# Mutating a nanobody against Glutaredoxin-8

The target was Glutaredoxin-8 from the yeast family Saccharomycodaceae, one of the small redox proteins known as glutaredoxins. The site considered here comprised a strand and the loops and helices around it.

Target sequence: MSSKLDIARDLVSKNKFFQLTAAWCPDCVYTYRIYDKFGIKSKFAFFDVADLDRRSREYQEYRDAFTKVAGGVTNLPTVFVNGKFWATEAEFLKWEKNGTLEQEFKKVGLL

Starting nanobody (VHH), 113 residues: DVQLQASGGGSVQAGGSLRLSCVASQNISDFNTIGWYRQVPGSQRERVALIIFGVPFYAGSVEGRFTISRDNAKNSIYLQMNNLKPEDSAVYYCRAKKADEYWGQGTQVTVSS

In silico complex, binder last:
Amino acid sequence: MSSKLDIARDLVSKNKFFQLTAAWCPDCVYTYRIYDKFGIKSKFAFFDVADLDRRSREYQEYRDAFTKVAGGVTNLPTVFVNGKFWATEAEFLKWEKNGTLEQEFKKVGLL
Amino acid sequence: DVQLQASGGGSVQAGGSLRLSCVASQNISDFNTIGWYRQVPGSQRERVALIIFGVPFYAGSVEGRFTISRDNAKNSIYLQMNNLKPEDSAVYYCRAKKADEYWGQGTQVTVSS
């Protein structure tokens, strides 16, 4: 059987745009609104940890696995592009404030 | 758009079995999360069994009794329910999710003691 780390690595590598996310997370909901605005939400593979029991060993094991793949980033959302950690909500907030969201999305092929 | 059609519900005595089916209008391999939820009147829908990126998960109350499966060739999701108990009575909904989520119309399961 594959470990949770092996599963997380595989998911991040095989999906060009991948987001570790949670429906109960306000920062994740923020990114959904941005993605809807630019019509790019459907380009993402979302692993939504709200589908797991937050108190379960499985939840914590997947959170730990994706944190390792992200090089220690624990934020939700954790966004990966081309198999590599790319952004959290902090980057989207900065880009929105600076008016550079479209530019950044174009750089990675979201637009 | 994606349509999900749930079926297989019915009435059964405690200890019995039922198999629920959910047929999708598109390839179910396109979805990251597929599965079954249930709801009794006055309560929120609760998770029963999911497949998340190919890995099955079960609510503790059904583990060992229910088995979720998929048949990609038939675009179908199944829930085999064995050793049914009166507390399993609910409307069962199938769900498929990628960026957006889609729900079936529900199928009633009634387990009498």

Residues are numbered sequentially along each chain, not by an antibody scheme. On the target, the site included A45, F46, F47 and D48 in the strand, N15, F44, L52 and D53 in loops, and I7, L11, K41, D51, E58 and Y62 in helices.

Each variant carried one mutation in one of the nanobody's three complementarity-determining regions (CDRs) and was compared with the baseline, the best design up to that point. All structures and effects on binding were a computer model's plausible guesses, and none was measured.

## I52V

Binder I52 in CDR2 became valine, which is branched in the same way but one carbon shorter. The starting nanobody could not be placed reliably on the target, so what the isoleucine touched was unknown.

Predicted binding to the target fell after I52V. The variant's placement was also uncertain, leaving no contacts to explain the loss, and the starting design remained the baseline.

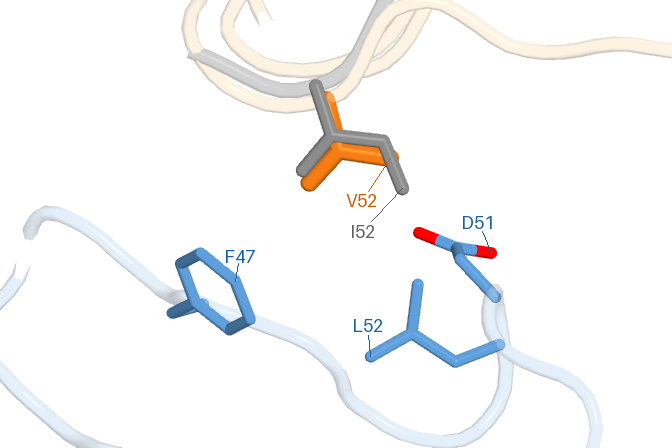
I52V with target F47, D51 and L52, showing the old side chain in gray, the new one in orange and target residues in blue. Here and below, any dashes link polar atoms that lie close in one sampled model; the text goes by what most predictions agree on, which may be fewer bonds.

## I52P

The same isoleucine, its partners still unknown, was replaced by proline.

I52P was expected to weaken binding. Again no dependable complex emerged. Proline restricts the backbone and removes an amide hydrogen, so it may have disturbed the shape of CDR2.

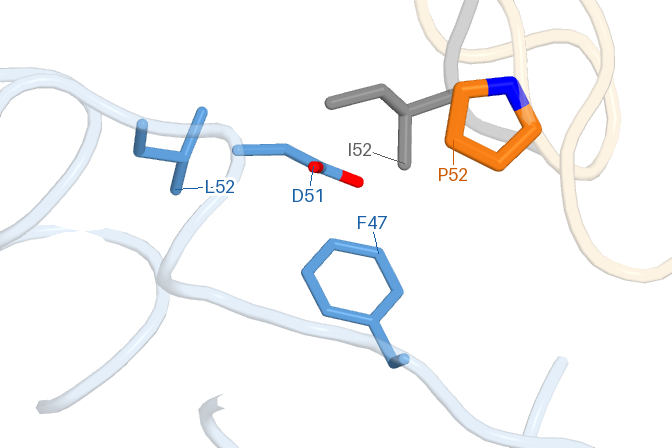
The binder's I52P mutation beside target F47, D51 and L52.

## K98L

In CDR3, binder K98 became leucine, exchanging a positive charge for a hydrophobic side chain. No contacts could be assigned to the lysine.

In the model, the K98L variant engaged the target less strongly than the baseline did. Its position remained unresolved, so the cause was unclear. K98 was kept.

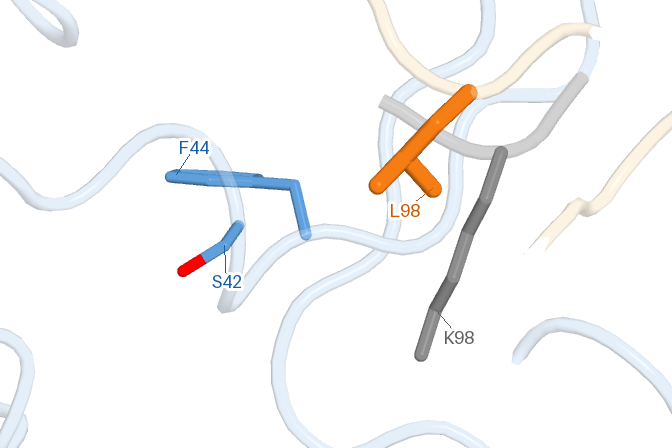
K98L shown with target S42 and F44.

## L50K on the starting design

Binder L50 in CDR2, also without known partners, underwent the opposite exchange, from leucine to lysine.

Assessed against the target, variant L50K showed a loss in predicted affinity. It offered no trustworthy interface from which to read a reason, and the leucine stayed.

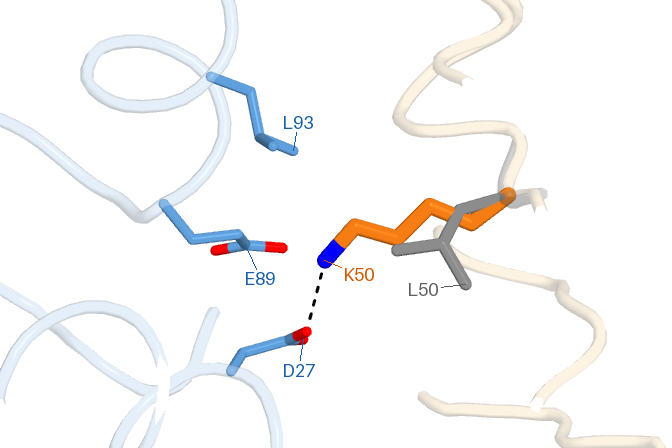
L50K with target D27, E89 and L93, the old binder superimposed on the variant's pose.

## I52L

Binder I52, still with no assignable contacts, became leucine. The two side chains have the same atoms, but leucine branches one carbon farther from the backbone.

The modelled interaction of the I52L variant gained strength over the baseline. The nanobody now took up a definite position, with its L52 resting against target F47. Since isoleucine, valine and proline are also nonpolar, shape probably mattered more than hydrophobicity alone. I52L was carried forward as the new baseline.

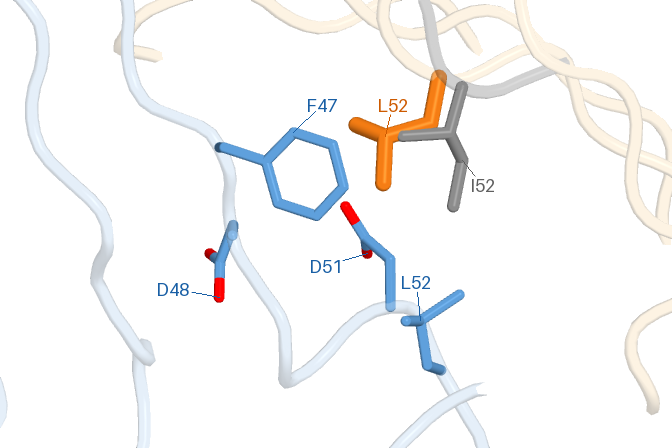
The binder's I52L mutation among target F47, D48, D51 and L52.

## L50H

In the new baseline, binder L50 only grazed target D51. It was changed to histidine, which has a polar ring.

After L50H, computed binding to the target was reduced, and the nanobody's placement became uncertain again. So faint a contact hardly explained this. The leucine may instead have helped support the nanobody's own binding surface.

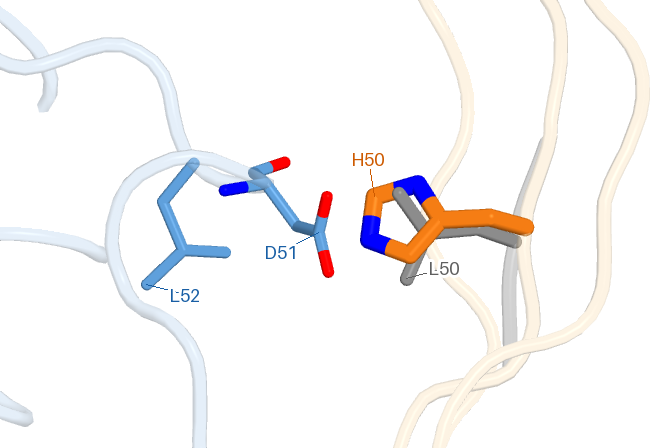
L50H next to target D51 and L52.

## F57W

Binder F57 in CDR2 lay against target L52, E58 and Y62. Tryptophan put a larger aromatic group in its place.

F57W was predicted to weaken binding. No reliable arrangement of the complex remained, perhaps because the double ring was too bulky to fit beside the target's helix. The mutation was dropped.

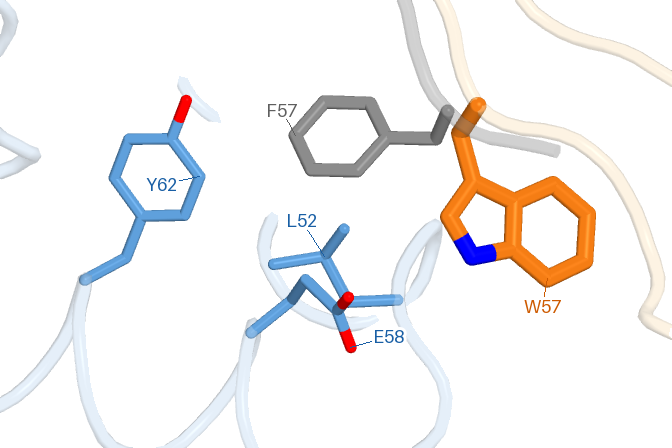
F57W with target L52, E58 and Y62.

## L50K on the I52L baseline

Lysine was again substituted for binder L50, this time in a design where the leucine lightly brushed target D51.

The L50K variant was modelled as engaging the target far less strongly than the baseline did, and it lost its defined position. A nearby aspartate does not guarantee that lysine will form a useful salt bridge. With histidine also disfavored, the likely lesson was that this position suited a nonpolar side chain, since partly burying a polar group costs it contact with water.

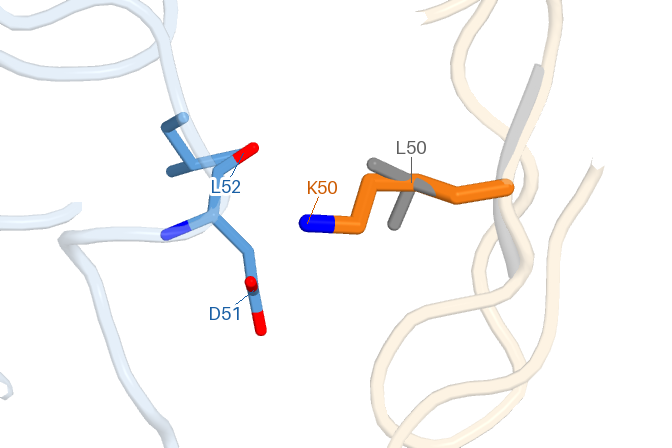
L50K near target D51 and L52, the variant superimposed on the earlier design's pose.

## T33Y

Binder T33 in CDR1 made only marginal contact with target D51. It became the much larger tyrosine.

Variant T33Y registered a loss in computed affinity for the target. It could not be positioned with confidence. One possibility was that a space suited to threonine had no room for an aromatic ring, even one that also carried a hydroxyl.

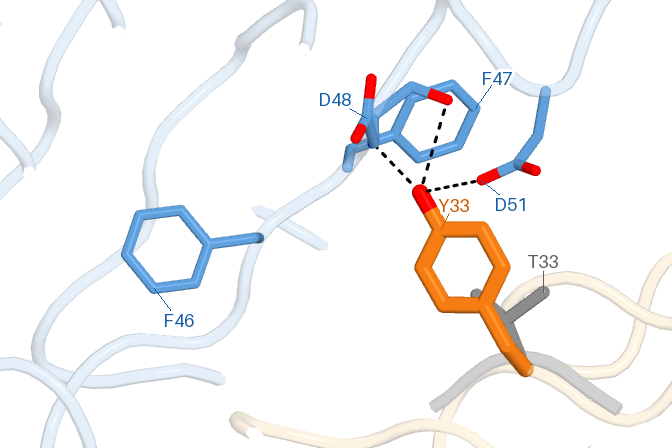
T33Y alongside target F46, F47, D48 and D51.

## R95N

Binder R95 in CDR3 formed a salt bridge with target D51. Asparagine made the side chain shorter and neutral.

The predicted interaction of the R95N variant lost a great deal of strength against the baseline, and the complex was no longer well defined. Asparagine has neither the charge nor the reach of arginine, which suggested that the bridge to D51 helped anchor the nanobody.

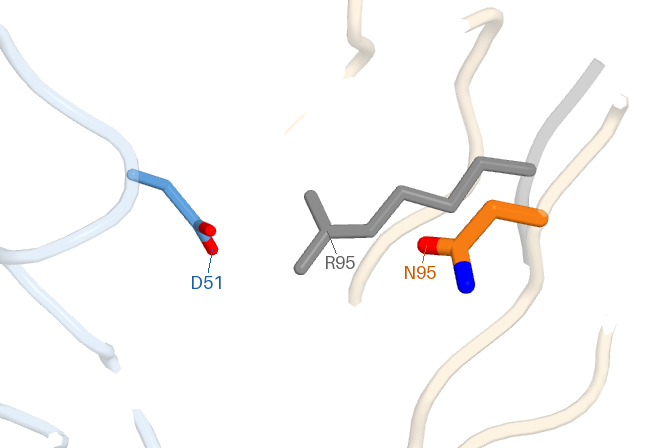
R95N and target D51.

## K97E

Binder K97, also in CDR3, lay against target D48 and formed salt bridges with both D48 and D51. Glutamate reversed its charge.

Predicted binding to the target dropped sharply after K97E. The variant had no dependable placement. The mutation presumably turned attraction to the two aspartates into repulsion. The baseline still carried I52L alone.

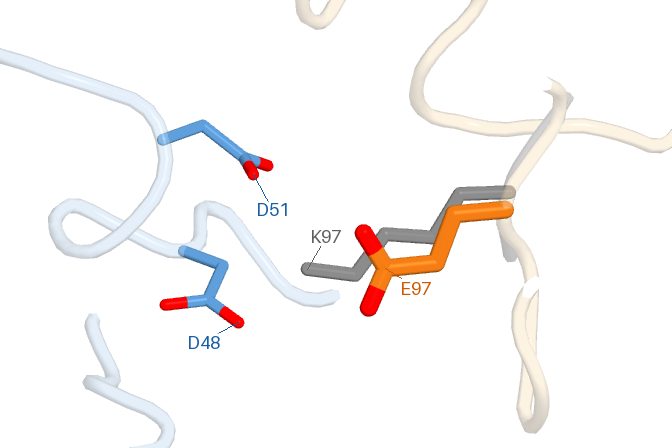
K97E with target D48 and D51, the variant overlaid on the earlier design's pose.

## F57S

Binder F57, whose ring touched target L52, E58 and Y62, was changed to the small, polar serine.

F57S was expected to improve binding. S57 formed a hydrogen bond to target E58, and binder L50 now pressed against target D51. A hydroxyl suits a carboxylate better than a phenyl ring does, and removing bulk may have let CDR2 settle closer, which would also fit the loss with tryptophan. Touching more target residues had not made phenylalanine the better choice. F57S joined I52L in the baseline.

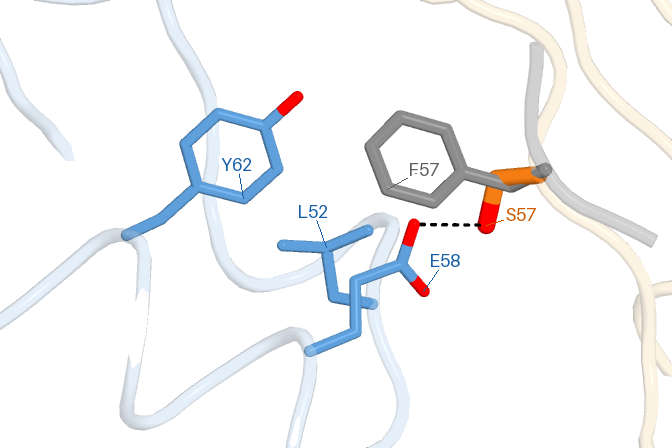
F57S beside target L52, E58 and Y62.

## K97R

Binder K97 still rested on target D48 and paired with both D48 and D51. Arginine preserved the positive charge in a longer side chain with a flat tip.

By prediction, the K97R variant engaged the target less strongly than the baseline did. R97 kept the packing and the salt bridge at D48 but lost the bridge to D51, while binder Y37 gained a hydrogen bond to D51. Lysine's compact tip seemed better suited to serving both aspartates at once, and it was retained.

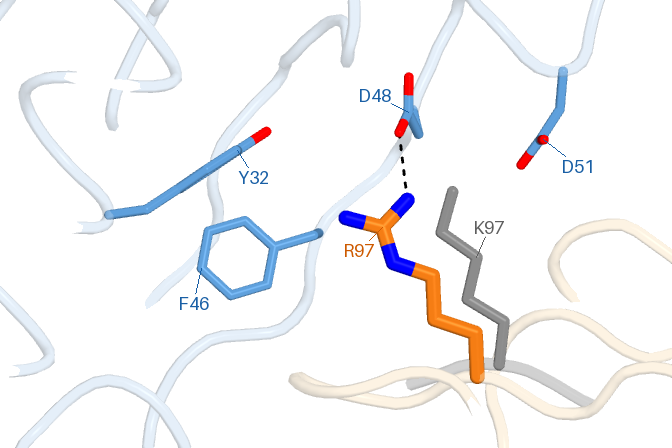
K97R among target Y32, F46, D48 and D51.

## K97P

The same lysine, partner to target D48 and D51, was replaced by proline.

Against the target, variant K97P showed a large loss in predicted affinity. No reliable complex was found. Proline could form neither salt bridge and may also have bent CDR3. The substitutions here followed a consistent order: keeping the charge in a different shape appeared to cost less than removing or reversing it.

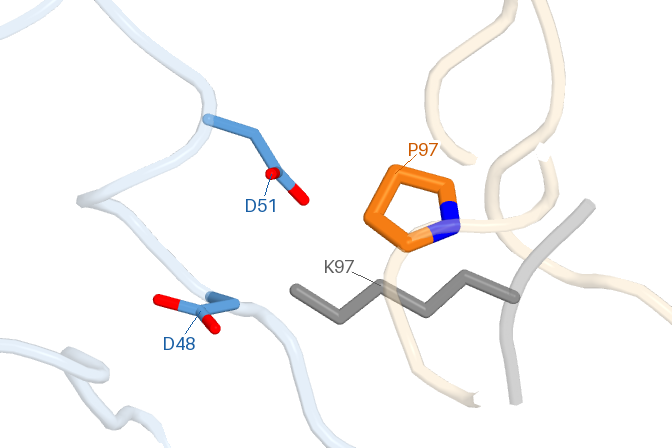
K97P with target D48 and D51, the variant superimposed on the earlier design's pose.

## R95M

Binder R95, which paired with target D51, became methionine, a long and flexible but uncharged residue.

The computed interaction of the R95M variant lost strength against the baseline. M95 made no consistent contact with the target. Binder Y37 again gained a hydrogen bond to D51, apparently too little to replace a salt bridge. Together with R95N, this pointed to a need for charge as well as length, and R95 stayed.

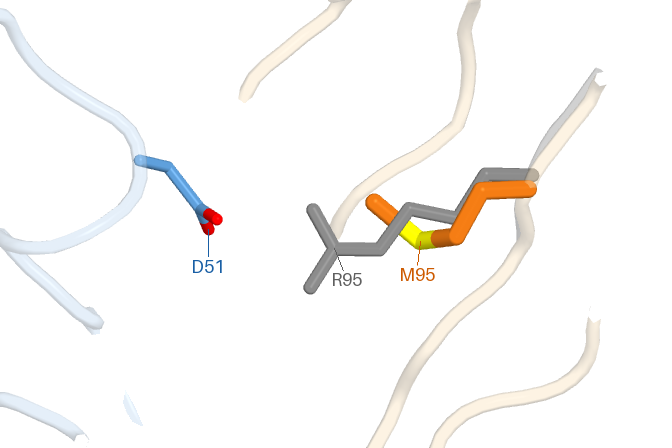
R95M shown with target D51.

## L52F

The binder's L52 now sat against target F47 and the target's own L52. It was enlarged to phenylalanine.

Modelled binding to the target was greatly reduced after L52F. The ring touched target F47, D48, D51 and L52, but its neighbor, binder F53, lost contact with target F18 and A45. The extra bulk may have shifted CDR2 while crowding a nonpolar ring against the two aspartates. Leucine remained the best fit of the residues tried here.

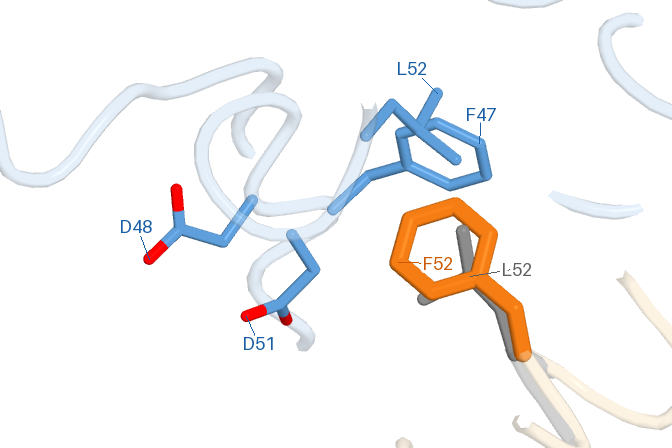
The binder's L52F mutation with target F47, D48, D51 and L52.

## F53R

Binder F53 in CDR2 covered a hydrophobic patch made of target L11, F18, A45, F46 and F47. It was changed to arginine.

F53R was expected to improve binding greatly. R53 stayed against A45, F46 and F47 but no longer touched L11 or F18. In CDR1, binder N32 now packed against target F46 and hydrogen-bonded to its backbone, and binder T33 gained a hydrogen bond to target D51. In CDR3, binder A99 left target K41, and K97 stopped packing against target D48, although their salt bridge persisted.

Arginine's long hydrocarbon stem can lie along nonpolar residues while its charged tip reaches water. That flexibility may have let the nanobody reseat itself with CDR1 closer to the target, so much of the benefit could have arisen away from the mutation. F53R was added to the baseline, alongside I52L and F57S.

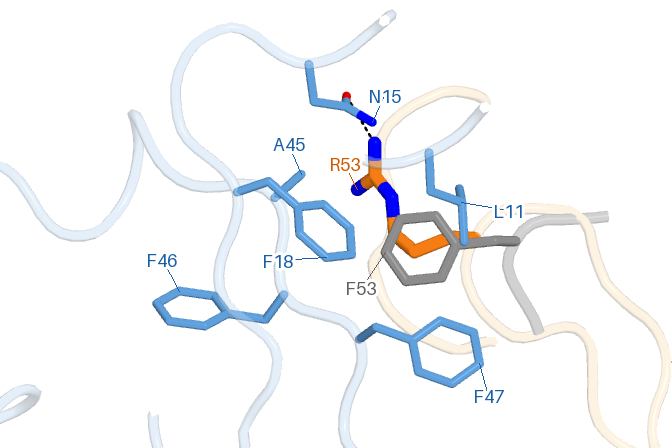
F53R among target L11, N15, F18, A45, F46 and F47.

## V55D

Binder V55 in CDR2 made a hydrophobic contact with target I7. Aspartate introduced a negative charge in a side chain of roughly the same size.

The V55D variant was predicted to engage the target much less strongly than the baseline did, and its position became uncertain. Isoleucine offers a carboxylate no polar partner, so the mutation probably replaced a favorable contact with a poorly solvated charge. V55 was kept.

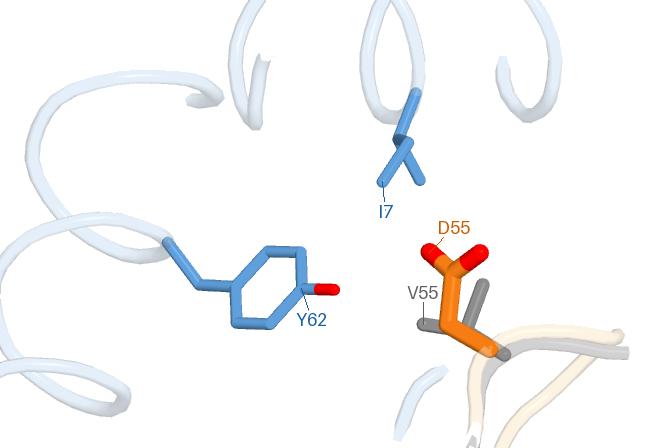
V55D with target I7 and Y62, the variant overlaid on the earlier design's pose.

## N32Q

Binder N32 lay against target F46 and hydrogen-bonded to its backbone. Glutamine kept the amide group but extended it by one carbon.

Variant N32Q showed a large loss in computed affinity for the target. Q32 still touched F46 but lacked the hydrogen bond. Binder R53 bonded to that backbone instead and gave up its packing against F46, while binder K97 ceased to pack against target D51. Hydrogen bonds depend on distance and angle, so the added length probably misplaced the amide and unsettled nearby contacts. N32 was retained.

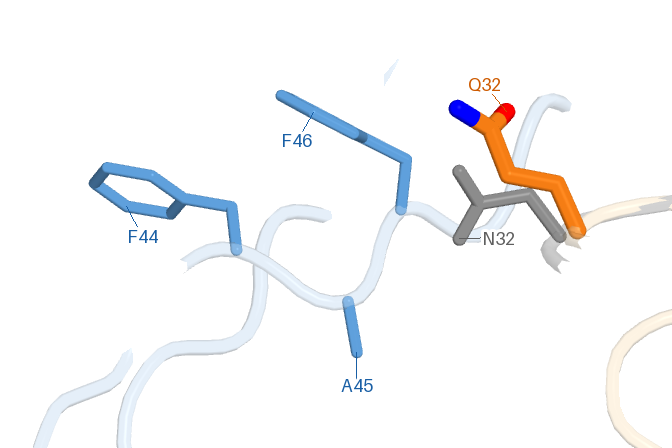
The binder's N32Q mutation beside target F44, A45 and F46.

## The resulting design

The best design overall carried I52L, F53R and F57S. It was predicted to bind far better than the starting nanobody, and its interface was modelled with confidence.

Final sequence: DVQLQASGGGSVQAGGSLRLSCVASQNISDFNTIGWYRQVPGSQRERVALILRGVPSYAGSVEGRFTISRDNAKNSIYLQMNNLKPEDSAVYYCRAKKADEYWGQGTQVTVSS

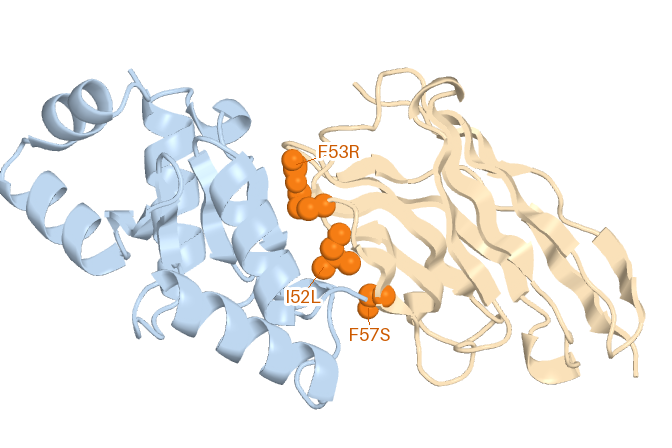
The whole final complex, with the target in pale blue, the binder in pale orange and the side chains that differ from the start as orange spheres.

## What this target wants from a binder

The predictions favored positive charge facing the target's two aspartates: arginine at binder position 95 for target D51, and lysine at 97 for both D48 and D51. Around D51, they also favored a small hydrogen-bonding threonine at binder position 33 and a nonpolar leucine at 50.

Along the target's strand, the preferred binder residues were asparagine at 32 to meet the backbone of F46, leucine at 52 to fit against F47, and a long, flexible arginine at 53 to lie across A45, F46 and F47. Toward the helices, a small hydrophobic valine at binder position 55 suited target I7, and a small polar serine at 57 suited target E58.

The predictions argued against losing the charge at binder position 95 or 97, placing aromatic bulk at 33, 52, 53 or 57, and introducing polar or charged groups at 50 or an acid at 55. Even close chemical relatives were disfavored at 32, 52 and 97, where the exact length and shape of the side chain appeared to matter.